# Mutations in a nanobody designed against a MerR family regulator

The nanobody covers a largely helical surface of a MerR family transcriptional regulator from Pseudomonadota, where a hydrophobic patch is bordered by polar and charged side chains. Everything said here about structure and binding comes from computational prediction, not measurement.

Target sequence: MRIGHLAAVTGVSCDTLRFYEKRGLIRAARGSNGYRRYAPETVQLVGYIRTAQRLGFSLTEIGESLPALWNAAHPDAAVAQLLTEKVEAIEVRIAELEGLKKELLERAAQLCPLANRRQ

Starting nanobody: QVQLVESGGGVVQTGDSLMLSCTVSGHTFFIESAGWFRQTPRKQREFVAAISLYGDRTIYGNSVKGRFTVSRDNAKNMVYLRMNSLKPEDTAVYFCAVYIGELSPELVRRGPAYWGQGTQVTVSS

The two are predicted to dock like this:
Amino acid sequence: MRIGHLAAVTGVSCDTLRFYEKRGLIRAARGSNGYRRYAPETVQLVGYIRTAQRLGFSLTEIGESLPALWNAAHPDAAVAQLLTEKVEAIEVRIAELEGLKKELLERAAQLCPLANRRQ
Amino acid sequence: QVQLVESGGGVVQTGDSLMLSCTVSGHTFFIESAGWFRQTPRKQREFVAAISLYGDRTIYGNSVKGRFTVSRDNAKNMVYLRMNSLKPEDTAVYFCAVYIGELSPELVRRGPAYWGQGTQVTVSS
Repeated sequence: MRIGHLAAVTGVSCDTLRFYEKRGLIRAARGSNGYRRYAPETVQLVGYIRTAQRLGFSLTEIGESLPALWNAAHPDAAVAQLLTEKVEAIEVRIAELEGLKKELLERAAQLCPLANRRQ
Repeated sequence: QVQLVESGGGVVQTGDSLMLSCTVSGHTFFIESAGWFRQTPRKQREFVAAISLYGDRTIYGNSVKGRFTVSRDNAKNMVYLRMNSLKPEDTAVYFCAVYIGELSPELVRRGPAYWGQGTQVTVSS
């Protein structure tokens, strides 16, 4: 399929698709007429990348996980495990940020009597 | 790699209700919106209904609004179409379809990424 059709089916802009190709996440071949063509399987791959990015995965993380996921005997189970690991990493980060917020509030209260009155 | 299998079609009488089911299987992580289309032998495939991933948004075709309800059960990977007050004009092959992306009028116009094989619904007068 041409890049315009791939963009339409996946809801991803042509510029984003070219960026995915530059990053080595998707591949095009030249068709018999010389135009860039994508295999039908590329729809699924772009769908994966788009959805993973929305859920907070970096393109580096996605690129590292894709080969194993594409070859997994149980792809949805493999994805579920990666999602669970991502949730666990997010929970750790939330705890860290909550601790930082508490320390910032405590230090602000110590240094400014007016800030204490806003509680 | 994404498989859609419809069930629940059949022959019913004018005024009856019928529920269609669709099982979505395979590589489903990137499938968000889902919906139903129908086709009669003499016409193009017509949009019937679509539903968002979490069911918080729905879009209906004008000819079925108020009579048909689309729903889903993500724990079972199922999409449903409840058809009430059926008319002979509702006779068609009904197709389950799925989309990549969040439900919007633009998504419906762009069309589904994957289709089922269809199930026949026949409404007798």

Residues are numbered sequentially along each chain, not by an antibody scheme. In the starting binder's CDR1 loop, F29 and F30 cover the patch, H27 and T28 hydrogen-bond to target Q44 and D76 respectively, and E32 pairs with target R50 and R54. In CDR3, I100 rests on target T10 and G47, and R110 hydrogen-bonds to the backbone of target A8. Each candidate is made from, and compared with, the best design so far.

## 1. Y114→F

Y114→F, in CDR3, is predicted to be advantageous. The tyrosine only grazes target V43 and Q44, whereas phenylalanine settles against both, perhaps because losing the hydroxyl allows a closer fit. Target Q44 also trades its hydrogen bond with binder H27 for one with the backbone of binder V2. The mutation is carried forward.

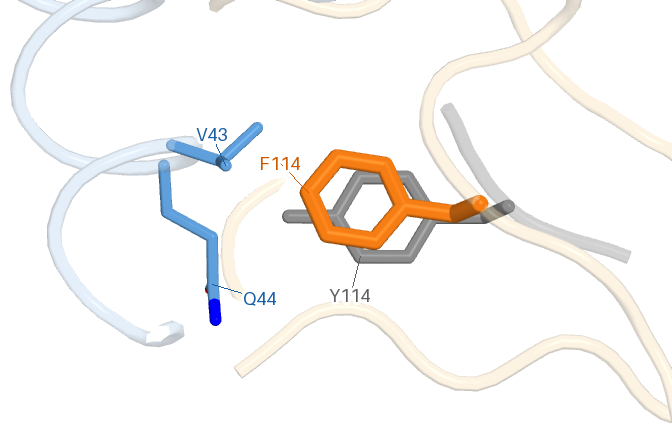
Y114→F beside target V43 and Q44, with the old side chain gray, the new one orange and target residues blue. In every panel, a dashed line is a polar contact in that particular model; the text counts only contacts that most of the models share.

## 2. G26→Y

With G26→Y in CDR1, the nanobody is predicted to bind much more weakly. The glycine makes only marginal contact with target D76, and the tyrosine variant cannot be placed reliably. The loop may need glycine's small size or backbone freedom.

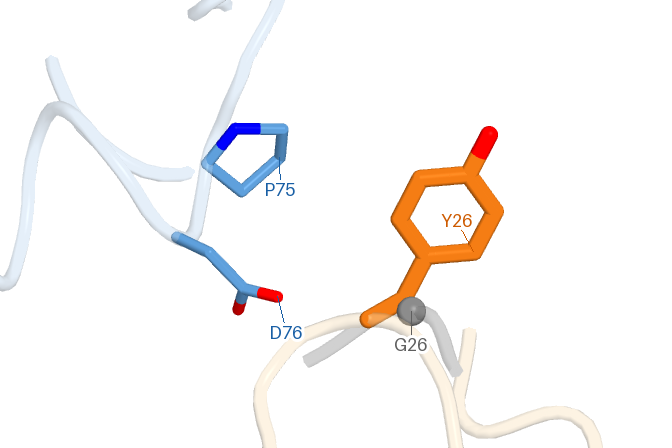
G26→Y with target P75 and D76.

## 3. G26→P

G26→P is predicted to be severely damaging. No dependable binding geometry emerges to show what becomes of the faint contact with target D76. Proline restricts the backbone, so the result is consistent with a need for flexibility here.

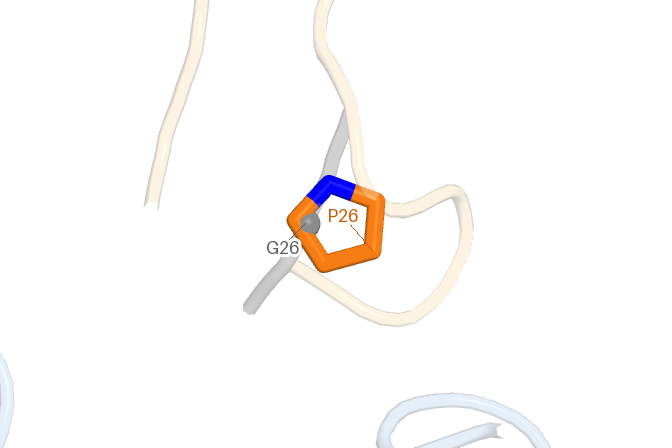
G26→P laid onto the earlier design's pose, with no target residue close enough to draw.

## 4. F30→H

The F30→H candidate is predicted to bind far worse. Histidine lies against target Q44, G47 and Y48 just as phenylalanine does, but binder E32 loses its salt bridge to target R50. A smaller, more polar ring probably makes a poorer cover for the flat helix surface at G47.

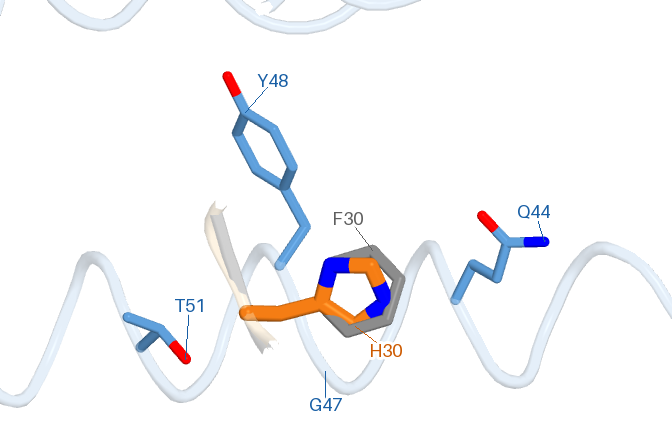
F30→H with target Q44, G47, Y48 and T51.

## 5. F29→M

Much weaker binding is predicted for F29→M. The phenylalanine nestles among target Y48, T51, A52, L55, V79 and L83, while the methionine variant has no reliable placement. Methionine is also hydrophobic, which suggests that this pocket favors the breadth and rigidity of a ring.

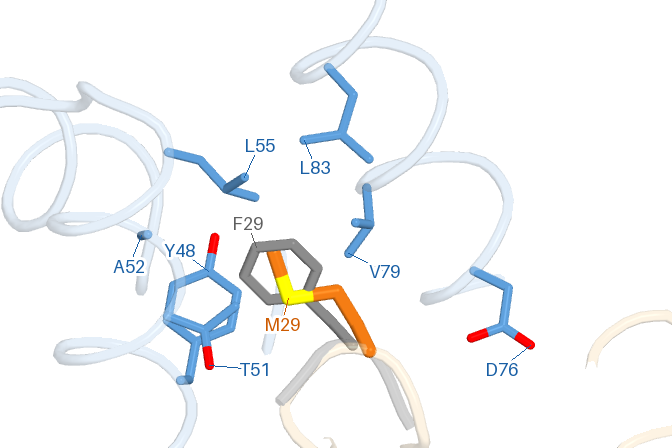
F29→M among target Y48, T51, A52, L55, D76, V79 and L83.

## 6. G101→D

G101→D, in CDR3, is predicted to be highly damaging. The glycine just brushes target R50. Although aspartate could in principle pair with that arginine, the modelled complex is too uncertain to support such a contact. There may be little room for a side chain.

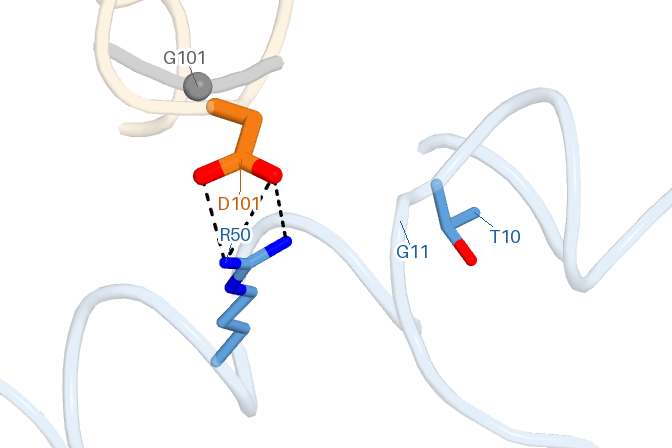
G101→D with target T10, G11 and R50.

## 7. E102→L

After E102→L, the nanobody is predicted to bind far more weakly. This CDR3 glutamate scarcely reaches target R50, and the variant's position is uncertain, so contacts do not explain the loss. Longer-range attraction to the target's arginines may matter.

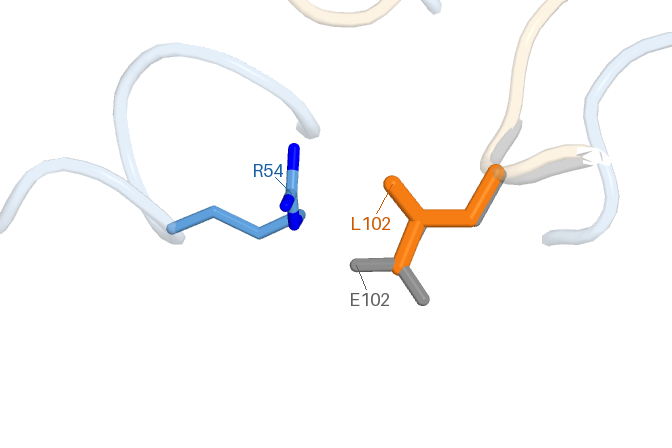
E102→L laid onto the earlier design's pose, near target R54.

## 8. F114→R

The candidate carrying F114→R is predicted to bind much worse. The ring that rests on target V43 and Q44 is gone, and no trustworthy arrangement takes its place. A flexible, charged side chain is plausibly a poor partner for the nonpolar valine.

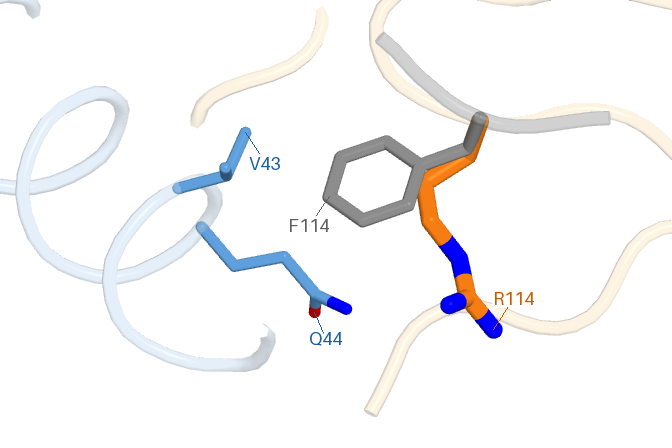
F114→R with target V43 and Q44.

## 9. G101→F

For G101→F, the prediction is far weaker binding. Glycine's slight contact with target R50 gives way to a complex that cannot be modelled with confidence. Since acidic and aromatic replacements both fare badly, space or backbone shape is the likelier constraint.

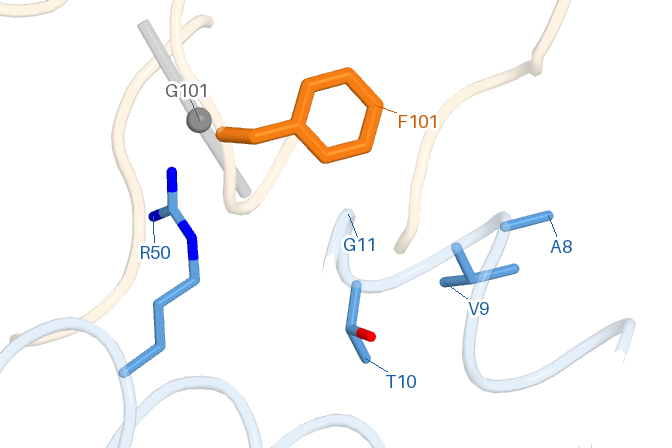
G101→F with target A8, V9, T10, G11 and R50.

## 10. E32→R

The charge reversal E32→R is predicted to be strongly damaging. Glutamate forms salt bridges with target R50 and R54, whereas the arginine variant finds no convincing fit. Replacing attraction with repulsion is the probable cause.

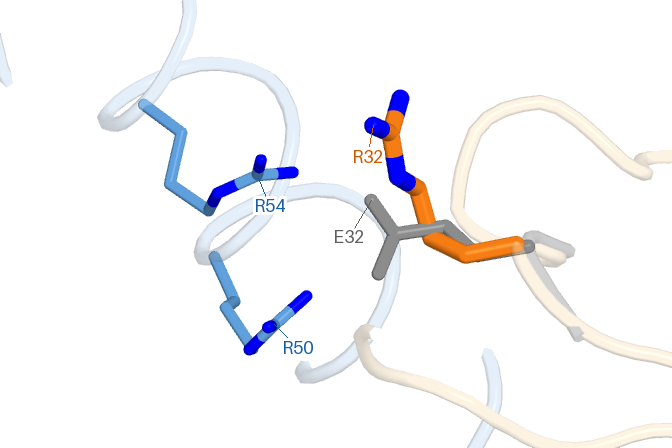
E32→R laid onto the earlier design's pose, with target R50 and R54.

## 11. E102→W

With E102→W, predicted binding is much worse. Glutamate's contact with target R50 is minimal, and the tryptophan's contacts cannot be assigned. Like leucine, tryptophan replaces a negative charge with a hydrophobic group near target arginines, which may account for both results.

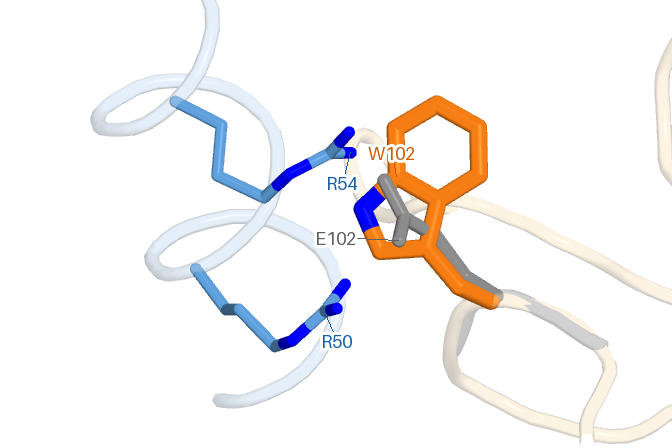
E102→W laid onto the earlier design's pose, with target R50 and R54.

## 12. H27→W

The H27→W candidate is predicted to bind more tightly. In the best design so far, histidine touches target W70 and P75. Tryptophan keeps these contacts and extends to target Q44, Y48 and L69, while the backbone of binder F29 gains a hydrogen bond to target D76. The larger ring system appears to fill space between helices that histidine leaves open. W27 is carried forward with F114.

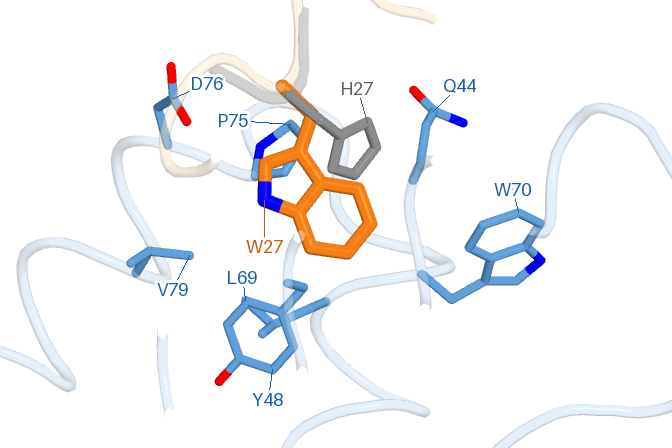
H27→W among target Q44, Y48, L69, W70, P75, D76 and V79.

## 13. P112→G

P112→G, in CDR3, is predicted to be tolerated, with binding essentially unchanged. Proline skims target V9, and glycine makes no lasting contact. The backbone of binder I100 gains a hydrogen bond to target R50 without evident net benefit, and the mutation is not kept.

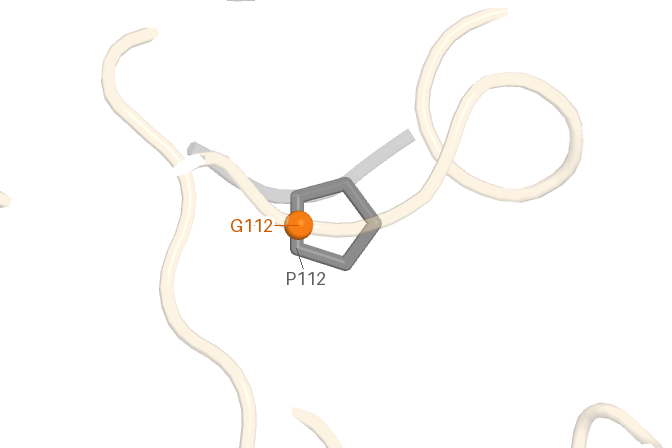
P112→G, with no target residue near enough to draw.

## 14. W27→I

W27→I is predicted to make binding far weaker. Isoleucine retains target P75 but gives up Q44, Y48, L69 and W70, and the hydrogen bond from binder F29 to target D76 disappears. Hydrophobicity without tryptophan's reach seems insufficient.

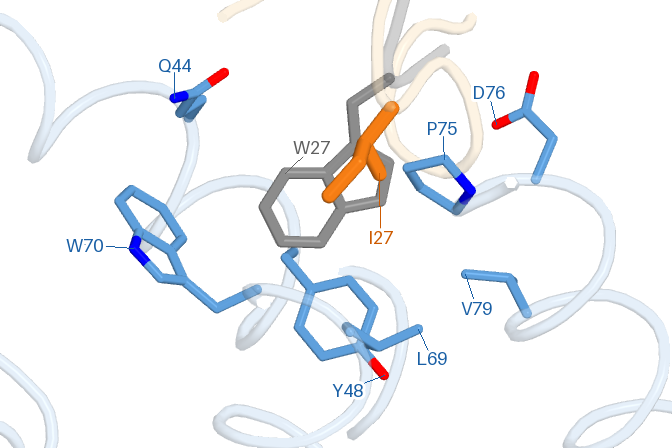
W27→I among target Q44, Y48, L69, W70, P75, D76 and V79.

## 15. G26→D

The nanobody with G26→D is predicted to bind worse. Like glycine, aspartate hardly engages target D76, which exchanges a hydrogen bond with the backbone of binder F29 for one with that of W27. Charge repulsion may contribute, but a loop shape that depends on glycine would also explain the tyrosine and proline results.

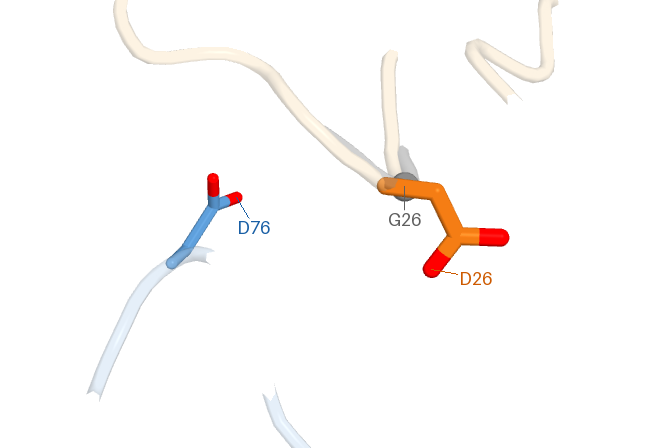
G26→D with target D76.

## 16. F30→W

F30→W is predicted to be damaging. Tryptophan keeps target Q44 and G47 but loses Y48, and binder W27 no longer reaches target L69. New contacts of binder I100 with target V43 and binder R110 with target G11 do not compensate. Together with the histidine result, this suggests that the site suits phenylalanine in both size and polarity.

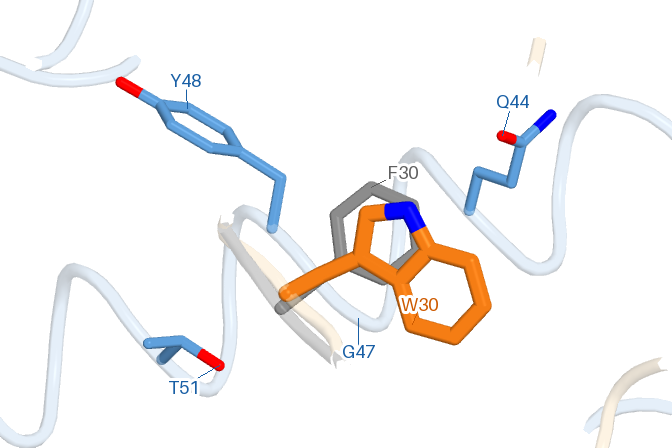
F30→W with target Q44, G47, Y48 and T51.

## The final design and what the target favors

The best design overall carries H27→W + Y114→F. It is predicted to bind far better than the starting nanobody, with moderate confidence in the modelled interface.

Final sequence: QVQLVESGGGVVQTGDSLMLSCTVSGWTFFIESAGWFRQTPRKQREFVAAISLYGDRTIYGNSVKGRFTVSRDNAKNMVYLRMNSLKPEDTAVYFCAVYIGELSPELVRRGPAFWGQGTQVTVSS

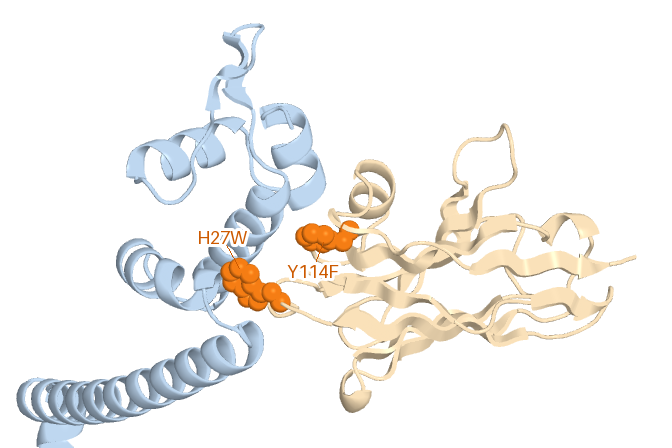
The whole final complex, with the target pale blue, the binder pale orange and the side chains changed by H27→W + Y114→F as orange spheres.

The predictions favor a binder with an aromatic core in CDR1: tryptophan at 27 to span target Y48, L69 and W70, phenylalanine at 29 for the hydrophobic pocket, and phenylalanine at 30 over target G47. In CDR3, they prefer phenylalanine at 114 against target V43 and Q44. Around this core, binder E32 supplies a negative charge for target R50 and R54. Binder T28, I100 and R110 also keep their contacts, although no candidate tests them.

The predictions disfavor replacing binder G26 or G101, putting hydrophobic residues at 102, or placing arginine at 32 or 114. They also argue against trading the rings at 27 and 29 for aliphatic chains, or making the ring at 30 larger or more polar. Slight contact with the target does not mean a position is free to change: binder P112 tolerates glycine, but every replacement tried at 26, 101 and 102 is predicted to weaken binding.